Target, the gp18 domain-containing baseplate plug protein of cyanophage Pam3: MGISTIPLRAIASQSVNVILAGQPCTIDLRQRGGRQYLSLSLNGTPICQGVLLVNRSAIVRAAYTGFIGDIAVIDTQGDDAPEYTGWGTRWFLAFNDAV

Starting design, a 68-residue minibinder: MNPEDQRHLLEIIDILFKIDKIHTQNFSPKMKERMKKRVRRRYRILYKKLKSPELKRMHDRIIRLIDQ

This is the structural model for those sequences.
Amino acid sequence: MGISTIPLRAIASQSVNVILAGQPCTIDLRQRGGRQYLSLSLNGTPICQGVLLVNRSAIVRAAYTGFIGDIAVIDTQGDDAPEYTGWGTRWFLAFNDAV
Amino acid sequence: MNPEDQRHLLEIIDILFKIDKIHTQNFSPKMKERMKKRVRRRYRILYKKLKSPELKRMHDRIIRLIDQ
């Protein structure tokens, strides 16, 4: 099973450096209008920018980007978009290396 | 979250990714049904192991997602 969670702090904006399936990535989370937006870079190259986070929607989806795997938000208490105070308790950012 | 509940969460997340694959990729209806049957069986086994009330509360949502 190639599933992991990406550790996040429960704060409105953050930048996280993480290695996902051997890929050095930067994940930027930014707050706009009460919503969380994600940007993903691999080795400094943007894979996706400013993606609105919703529950259970795969974020990258595209093999043509050269990114191995995909990322999704999982709400463990409902079917709602992530709110930053719930990162790490209610909402989890998940990585799957086998998509 | 304690380590056992975390392992169970990761299993649930893997199941959710497989459900998404079934519904979004171009499988025949018969293949989709076999895949759903396998995922449903896997989830029922996992559900018997769950101790976390939060994870148990996902049950109806997970079943609905499988059966879509």

The site consists of target strands carrying Ile3, Ala72, Ile74, Phe92 and Ala94, bordered by loops carrying Arg56 and Thr76. The binder lays helix 1 against the strands and helix 3 against the loops. All structures and outcomes here are computational estimates; none has been measured. Substitutions are always in the binder, and the residues they contact are the target's.

## Trial 1

Met1→Arg/Glu11→Met/Glu54→Lys/Met58→Tyr changes both ends of the binder. Its Met1 touches Phe92, Glu11 meets the target's Met1, Glu54 grazes Thr76 and Gln77, and Met58 rests on Thr76. Is affinity likely to rise or fall?

Prediction: Likely to fall sharply. No reliable complex emerges, and the four substitutions cannot be separated.

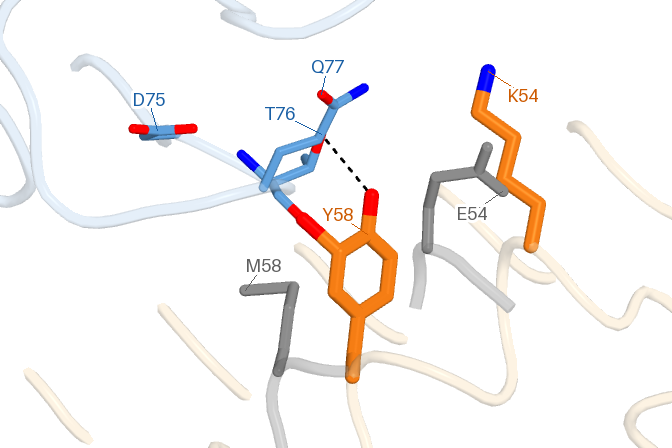
Met58→Tyr and Glu54→Lys near Asp75, Thr76 and Gln77, with old side chains gray, new ones orange and target residues blue. These views use one predicted model apiece and draw its polar contacts as dashes; the text follows the consensus of the predictions, so the two can differ.

## Trial 2

Asn2→Ser/Glu54→Gln alters a loop residue without steady contacts and the helix 3 glutamate beside Thr76. Would this variant outcompete the starting design?

Prediction: Yes, plausibly by a wide margin, and it becomes the working design. Gln54 packs against Thr76 and hydrogen-bonds to it and to the Thr89 backbone. An amide can donate hydrogen bonds where a carboxylate cannot, a likely explanation, though Ser2 arrives with it.

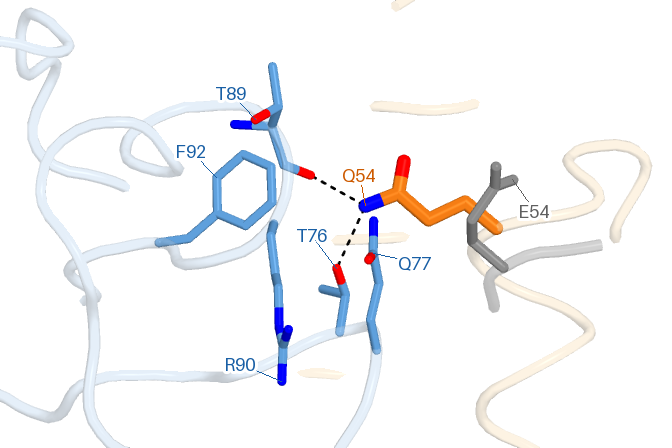
Glu54→Gln near Thr76, Gln77 and Thr89.

## Trial 3

In Asp20→Arg/Met58→Phe, the helix 1 aspartate has no steady partner, while the methionine lies on Thr76. Is this an improvement?

Prediction: No, a long step backward. Arg20 pairs with Asp70, bonds to the Arg56 backbone and touches Ala58; Phe58 meets Asp75 and Thr76. Added contacts do not explain a loss, but a rigid ring may fit less well than flexible methionine.

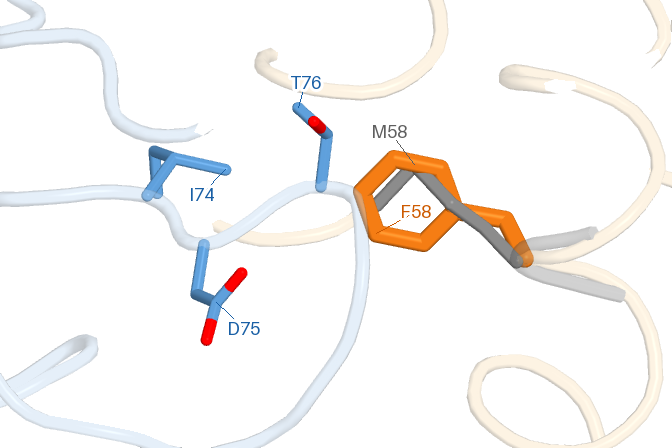
Met58→Phe near Ile74, Asp75 and Thr76.

## Trial 4

Leu9→Glu/Met58→Ala replaces the side chains covering Phe92 and Thr76. Does affinity rise or fall?

Prediction: It likely drops steeply, with no dependable pose. A charge beside an aromatic ring and a shortened side chain could each spoil the packing.

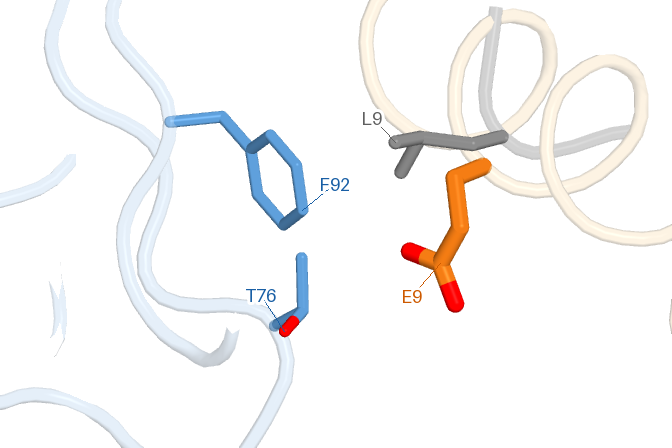
Leu9→Glu near Thr76 and Phe92.

## Trial 5

Leu16→Phe/Gln54→Arg enlarges the helix 1 contact with Ile74 and the hydrogen-bonding partner of Thr76 and Thr89. Would it outcompete the working design?

Prediction: No, it would plausibly lose badly. Phe16 still packs only against Ile74. Arg54 keeps the Thr89 bond and reaches Phe92 but leaves Thr76, while Ile13 loses Ala94. Those losses may account for the result.

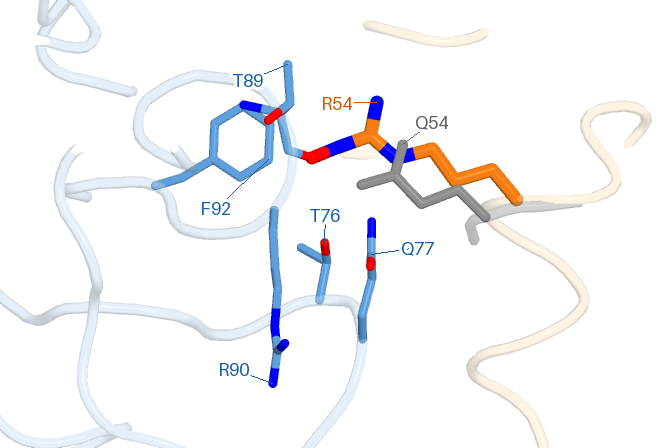
Gln54→Arg near Thr76, Thr89 and Phe92.

## Trial 6

Leu16→Phe/Met58→Phe puts rings at the positions touching Ile74 and Thr76. Does this improve the design?

Prediction: No, it is much worse, and placement becomes uncertain. Every Met58 replacement so far has lost, though none came alone.

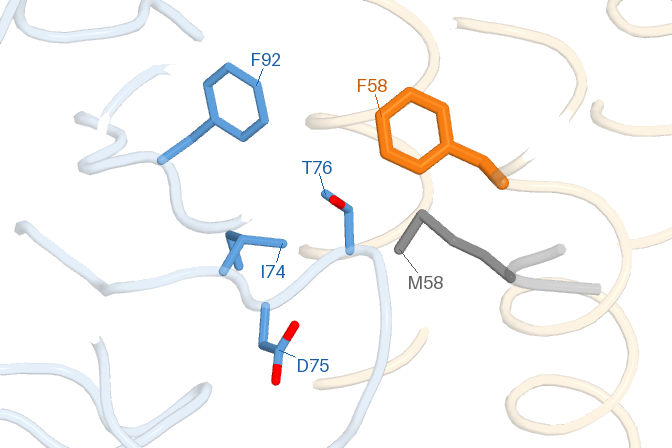
Met58→Phe near Ile74, Asp75, Thr76 and Phe92.

## Trial 7

Consider Leu10→Ile/Asp14→Asn/Phe17→Leu/Arg61→Val. The first three all touch Ile3; Leu10 also meets Ser4, and Phe17 meets Ala72 and Asn96. Arg61 bonds to the Gly78 backbone. Is affinity gained or lost?

Prediction: Likely lost. The binder shifts, with Leu17 touching Ile3 and Ile74, Val61 touching Gln77, and Gln54 leaving Thr76. A new salt bridge from Asp20 to Arg56 apparently cannot compensate.

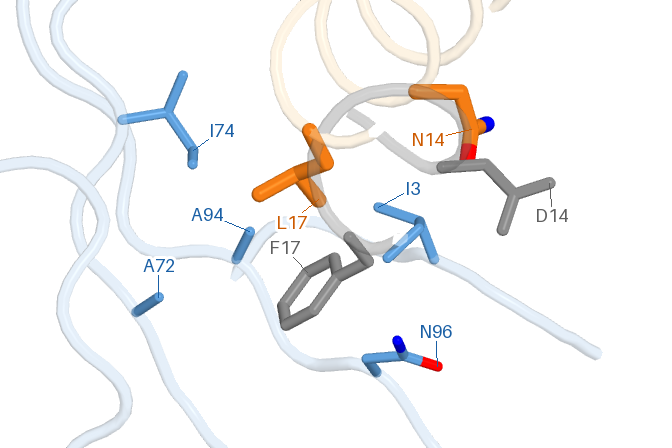
Phe17→Leu and Asp14→Asn near Ile3, Ala72, Ile74 and Asn96.

## Trial 8

Leu16→Arg/Gln54→Pro changes the residues facing Ile74 and the Thr76 and Thr89 pair. Would it beat the working design?

Prediction: No, it would plausibly trail far behind. Arg16 bonds to the Asn55 backbone, but Pro54 only brushes Thr76, and the binder loses contacts with Phe92 and Ser4. Proline cannot donate hydrogen bonds, which probably contributes.

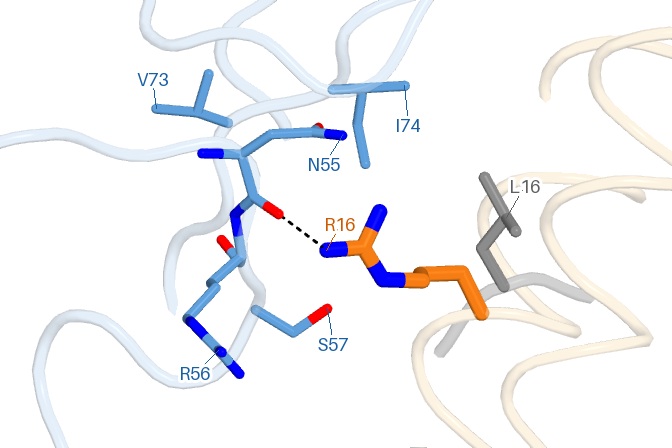
Leu16→Arg near Asn55, Arg56 and Ile74.

## Trial 9

Leu16→Gln/Arg61→Ala makes the Ile74 contact polar and shortens the partner of Gly78. Is that an improvement?

Prediction: No, a step backward. Gln16 hydrogen-bonds to Arg56 and the Val73 backbone, while Ala61 merely touches Asp79. The new bonds may not repay the cost of burying an amide and releasing Gly78.

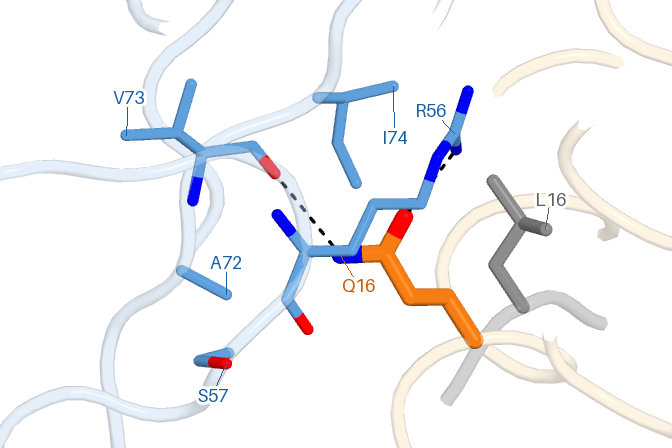
Leu16→Gln near Arg56, Val73 and Ile74.

## Trial 10

Take Gln6→Asn/Leu9→Ile/Leu10→Arg/Gln54→His. Gln6 skims Thr5, Leu9 covers Phe92, Leu10 covers Ile3 and Ser4, and Gln54 bonds to Thr76 and Thr89. Which way does affinity move?

Prediction: Likely far down, with no credible docking. A charge against Ile3 is one suspect among several.

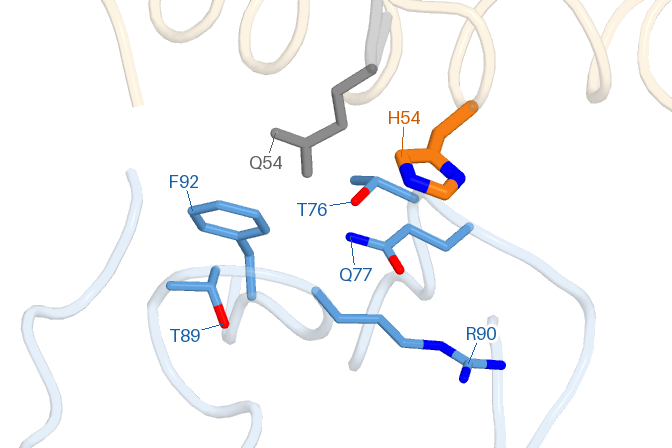
Gln54→His near Thr76, Thr89 and Phe92.

## Trial 11

Asp14→Ala/Asp20→Arg replaces two helix 1 acids, one against Ile3 and one without a steady contact. Would this variant outcompete the working design?

Prediction: Yes, plausibly, and both substitutions carry forward. Ala14 keeps the Ile3 contact without a charge. Arg20 repeats its trial 3 contacts, including the Asp70 salt bridge, which casts suspicion on Phe58 in that loss. Phe17 adds Asp70, Ala94 and Phe95, although Ile13 leaves Ile74.

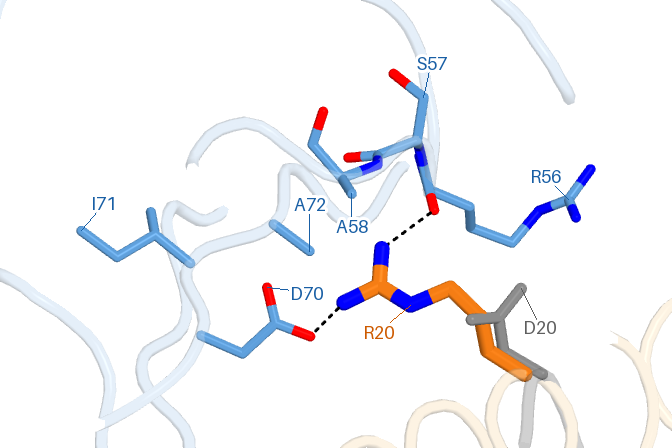
Asp20→Arg near Arg56, Ala58 and Asp70.

## Trial 12

Leu10→Lys/Phe17→Tyr changes the leucine over Ile3 and Ser4 and the ring nestled among Ile3, Asp70, Ala72 and Ala94 through Asn96. Is it an improvement?

Prediction: No, a major setback. Tyr17 hydrogen-bonds to Asp70 and Asn96, but Lys10 only grazes Thr5, and the binder shifts, breaking Gln54's bond to Thr76. The disturbed nonpolar packing around Ile3 probably matters more than the new bonds.

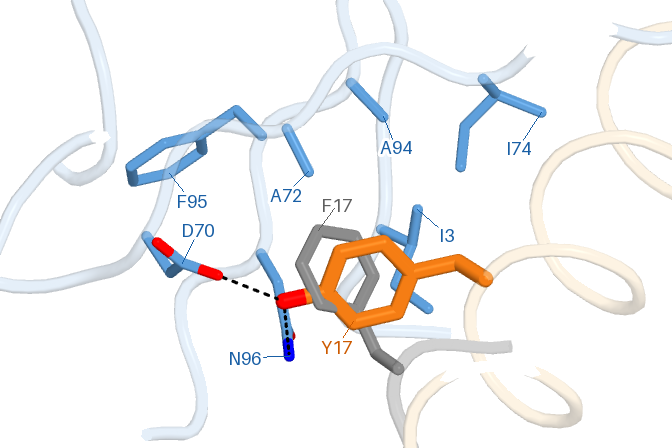
Phe17→Tyr near Ile3, Asp70, Ala72 and Asn96.

## Trial 13

In Arg20→Asp/Arg44→Glu/Asp60→Pro/Leu65→Ala, Arg20 is the partner of Asp70, Leu65 rests on Arg56, and the other two lack steady contacts. Does affinity rise or fall?

Prediction: Likely neither; it probably holds, and the working design stays. Ala65 nearly loses Arg56, but Asp20 finds a salt bridge with the target's Arg61 and Ile13 regains Ile74. Position 20 seems able to use either charge.

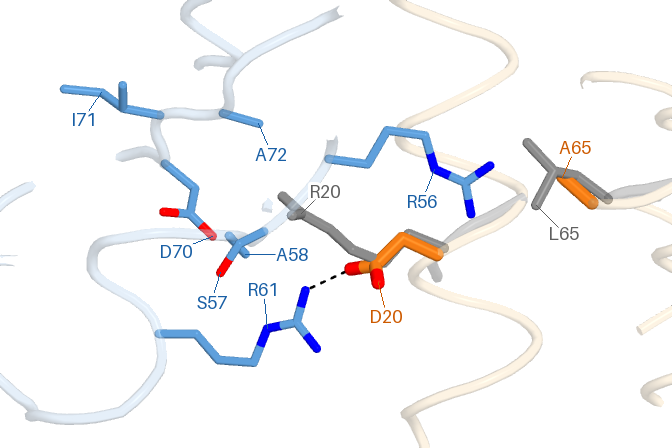
Arg20→Asp and Leu65→Ala near the target's Arg56, Arg61 and Asp70.

## Trial 14

Ala14→Ser/Leu16→Phe/Val39→Ile/Gln54→Arg alters the residues facing Ile3, Ile74 and the Thr76 and Thr89 pair, plus helix 2's Val39, which has no steady contact. Would it outcompete the working design?

Prediction: Yes, plausibly, and all four are kept. Ser14 stays on Ile3, Phe16 spans Arg56, Ala72 and Ile74, and Arg54 bonds to both threonines. Arg20 also reaches the Ile71 backbone. Phe16 and Arg54 lost together in trial 5, so their value seems to depend on the surrounding sequence.

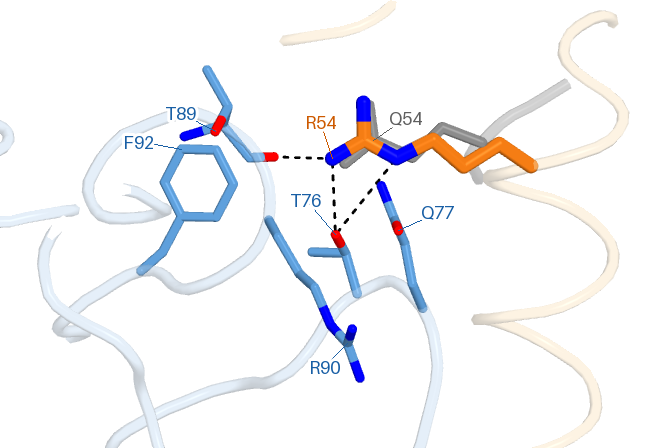
Gln54→Arg near Thr76, Thr89 and Phe92.

## Trial 15

Leu9→Phe/Leu10→Trp enlarges the leucines over Phe92 and over Ile3 and Ser4. Does that improve things?

Prediction: No, it is far worse. Both rings keep those partners and Trp10 adds Thr5, but Ile13 loses Ala94, Ser14 loses Ile3 and Arg20 loses Ile71. The bulk may prop helix 1 away from the target.

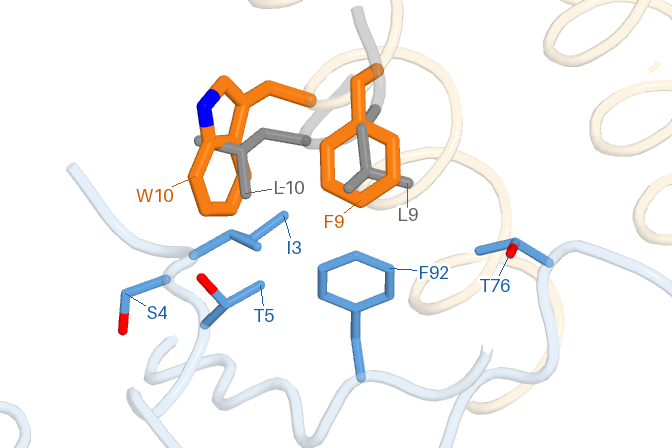
Leu10→Trp and Leu9→Phe near Ile3, Ser4, Thr5 and Phe92.

## Trial 16

Leu10→Ile/Phe16→Met/Phe17→Ser/Ile62→Glu replaces three helix 1 residues covering Ile3, Ala72 and Ile74, and a helix 3 residue that skims Arg56. Is affinity gained or lost?

Prediction: Likely lost, and heavily; no trustworthy pose remains. Removing both rings probably hollows out the interface.

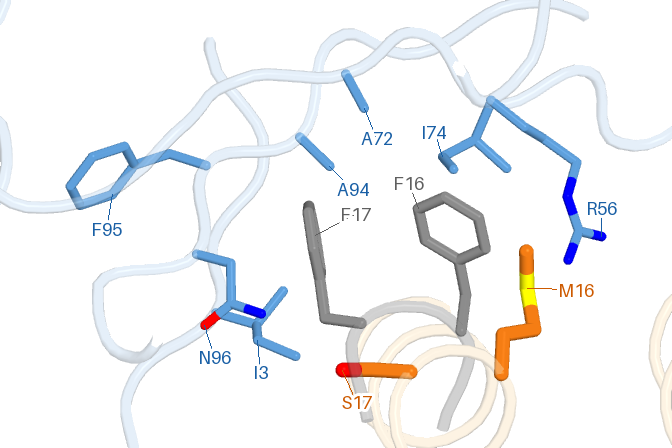
Phe17→Ser and Phe16→Met near Ile3, Arg56, Ala72 and Ile74.

## Trial 17

His8→Asp/Arg54→Gln changes a helix 1 residue without steady contacts and the arginine bonded to Thr76 and Thr89. Would it beat the working design?

Prediction: No, it would plausibly lose by far. Gln54 makes both bonds and Asp8 finds no steady partner. Ile13 loses Ile74 and Phe16 loses Ala72, but the contacts hardly explain so large a drop.

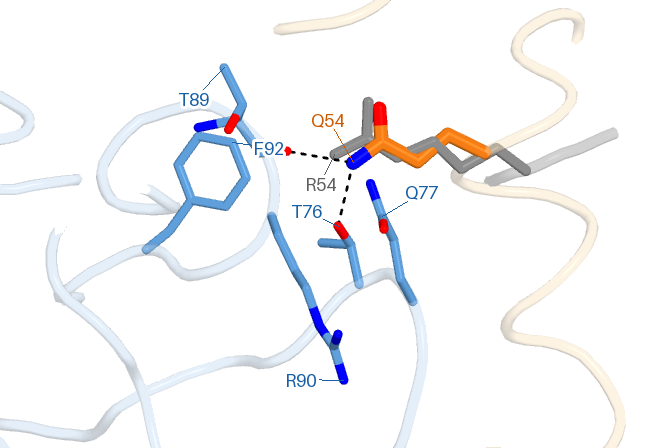
Arg54→Gln near Thr76, Gln77 and Thr89.

## Trial 18

Consider Leu10→Phe/Phe16→Ala/Arg20→Trp/Arg61→His. Leu10 covers Ile3 and Ser4, Phe16 lies across Arg56, Ala72 and Ile74, Arg20 pairs with Asp70, and the binder's Arg61 now bonds to the Thr76 backbone. Is this an improvement?

Prediction: No, a large step backward, without a reliable complex. Packing and polar anchors change together, so no single cause stands out.

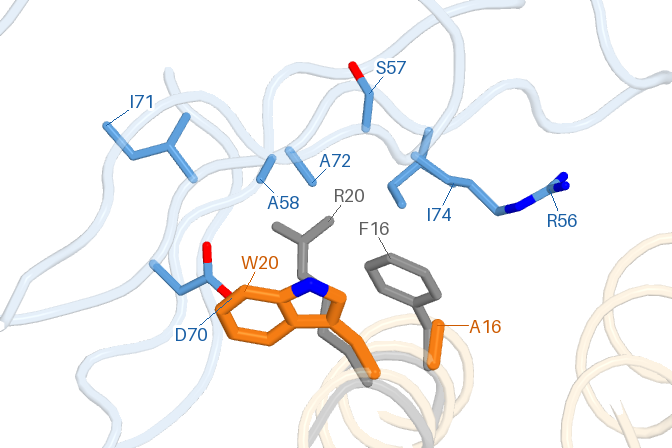
Arg20→Trp and Phe16→Ala, laid onto the earlier design's pose, near Arg56, Asp70, Ala72 and Ile74.

## What the target wants

The best design comes from trial 14 and is predicted to bind far better than the start, with a confidently modelled interface: MSPEDQRHLLEIISIFFKIRKIHTQNFSPKMKERMKKRIRRRYRILYKKLKSPRLKRMHDRIIRLIDQ

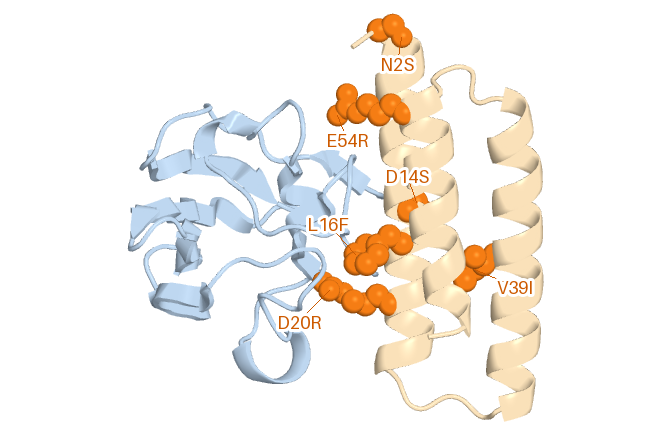
The final complex, with the target pale blue, the binder pale orange and side chains that differ from the start as orange spheres.

The predictions favor a nonpolar face on binder helix 1: Leu9 on Phe92, Leu10 and Ile13 around Ile3, Phe16 over Ala72 and Ile74, and Phe17 between Ile3 and Asn96. Phe16 succeeds only in the final sequence context, alongside a small, neutral residue at 14 and arginine at 20.

Around that core, they favor polar anchors. Arg20 pairs with Asp70 and nearby backbone, although aspartate is tolerated there in one variant. Position 54 suits a long hydrogen-bond donor reaching both Thr76 and Thr89, first glutamine and then arginine. Met58 and the binder's Arg61 hold the Thr76 loop.

The predictions disfavor charges or large rings at binder positions 9 and 10, and replacing Phe17, Met58 or Arg61. Every trial combines substitutions, so these preferences are inferences, but new hydrogen bonds repeatedly fail to rescue variants that disturb the nonpolar face.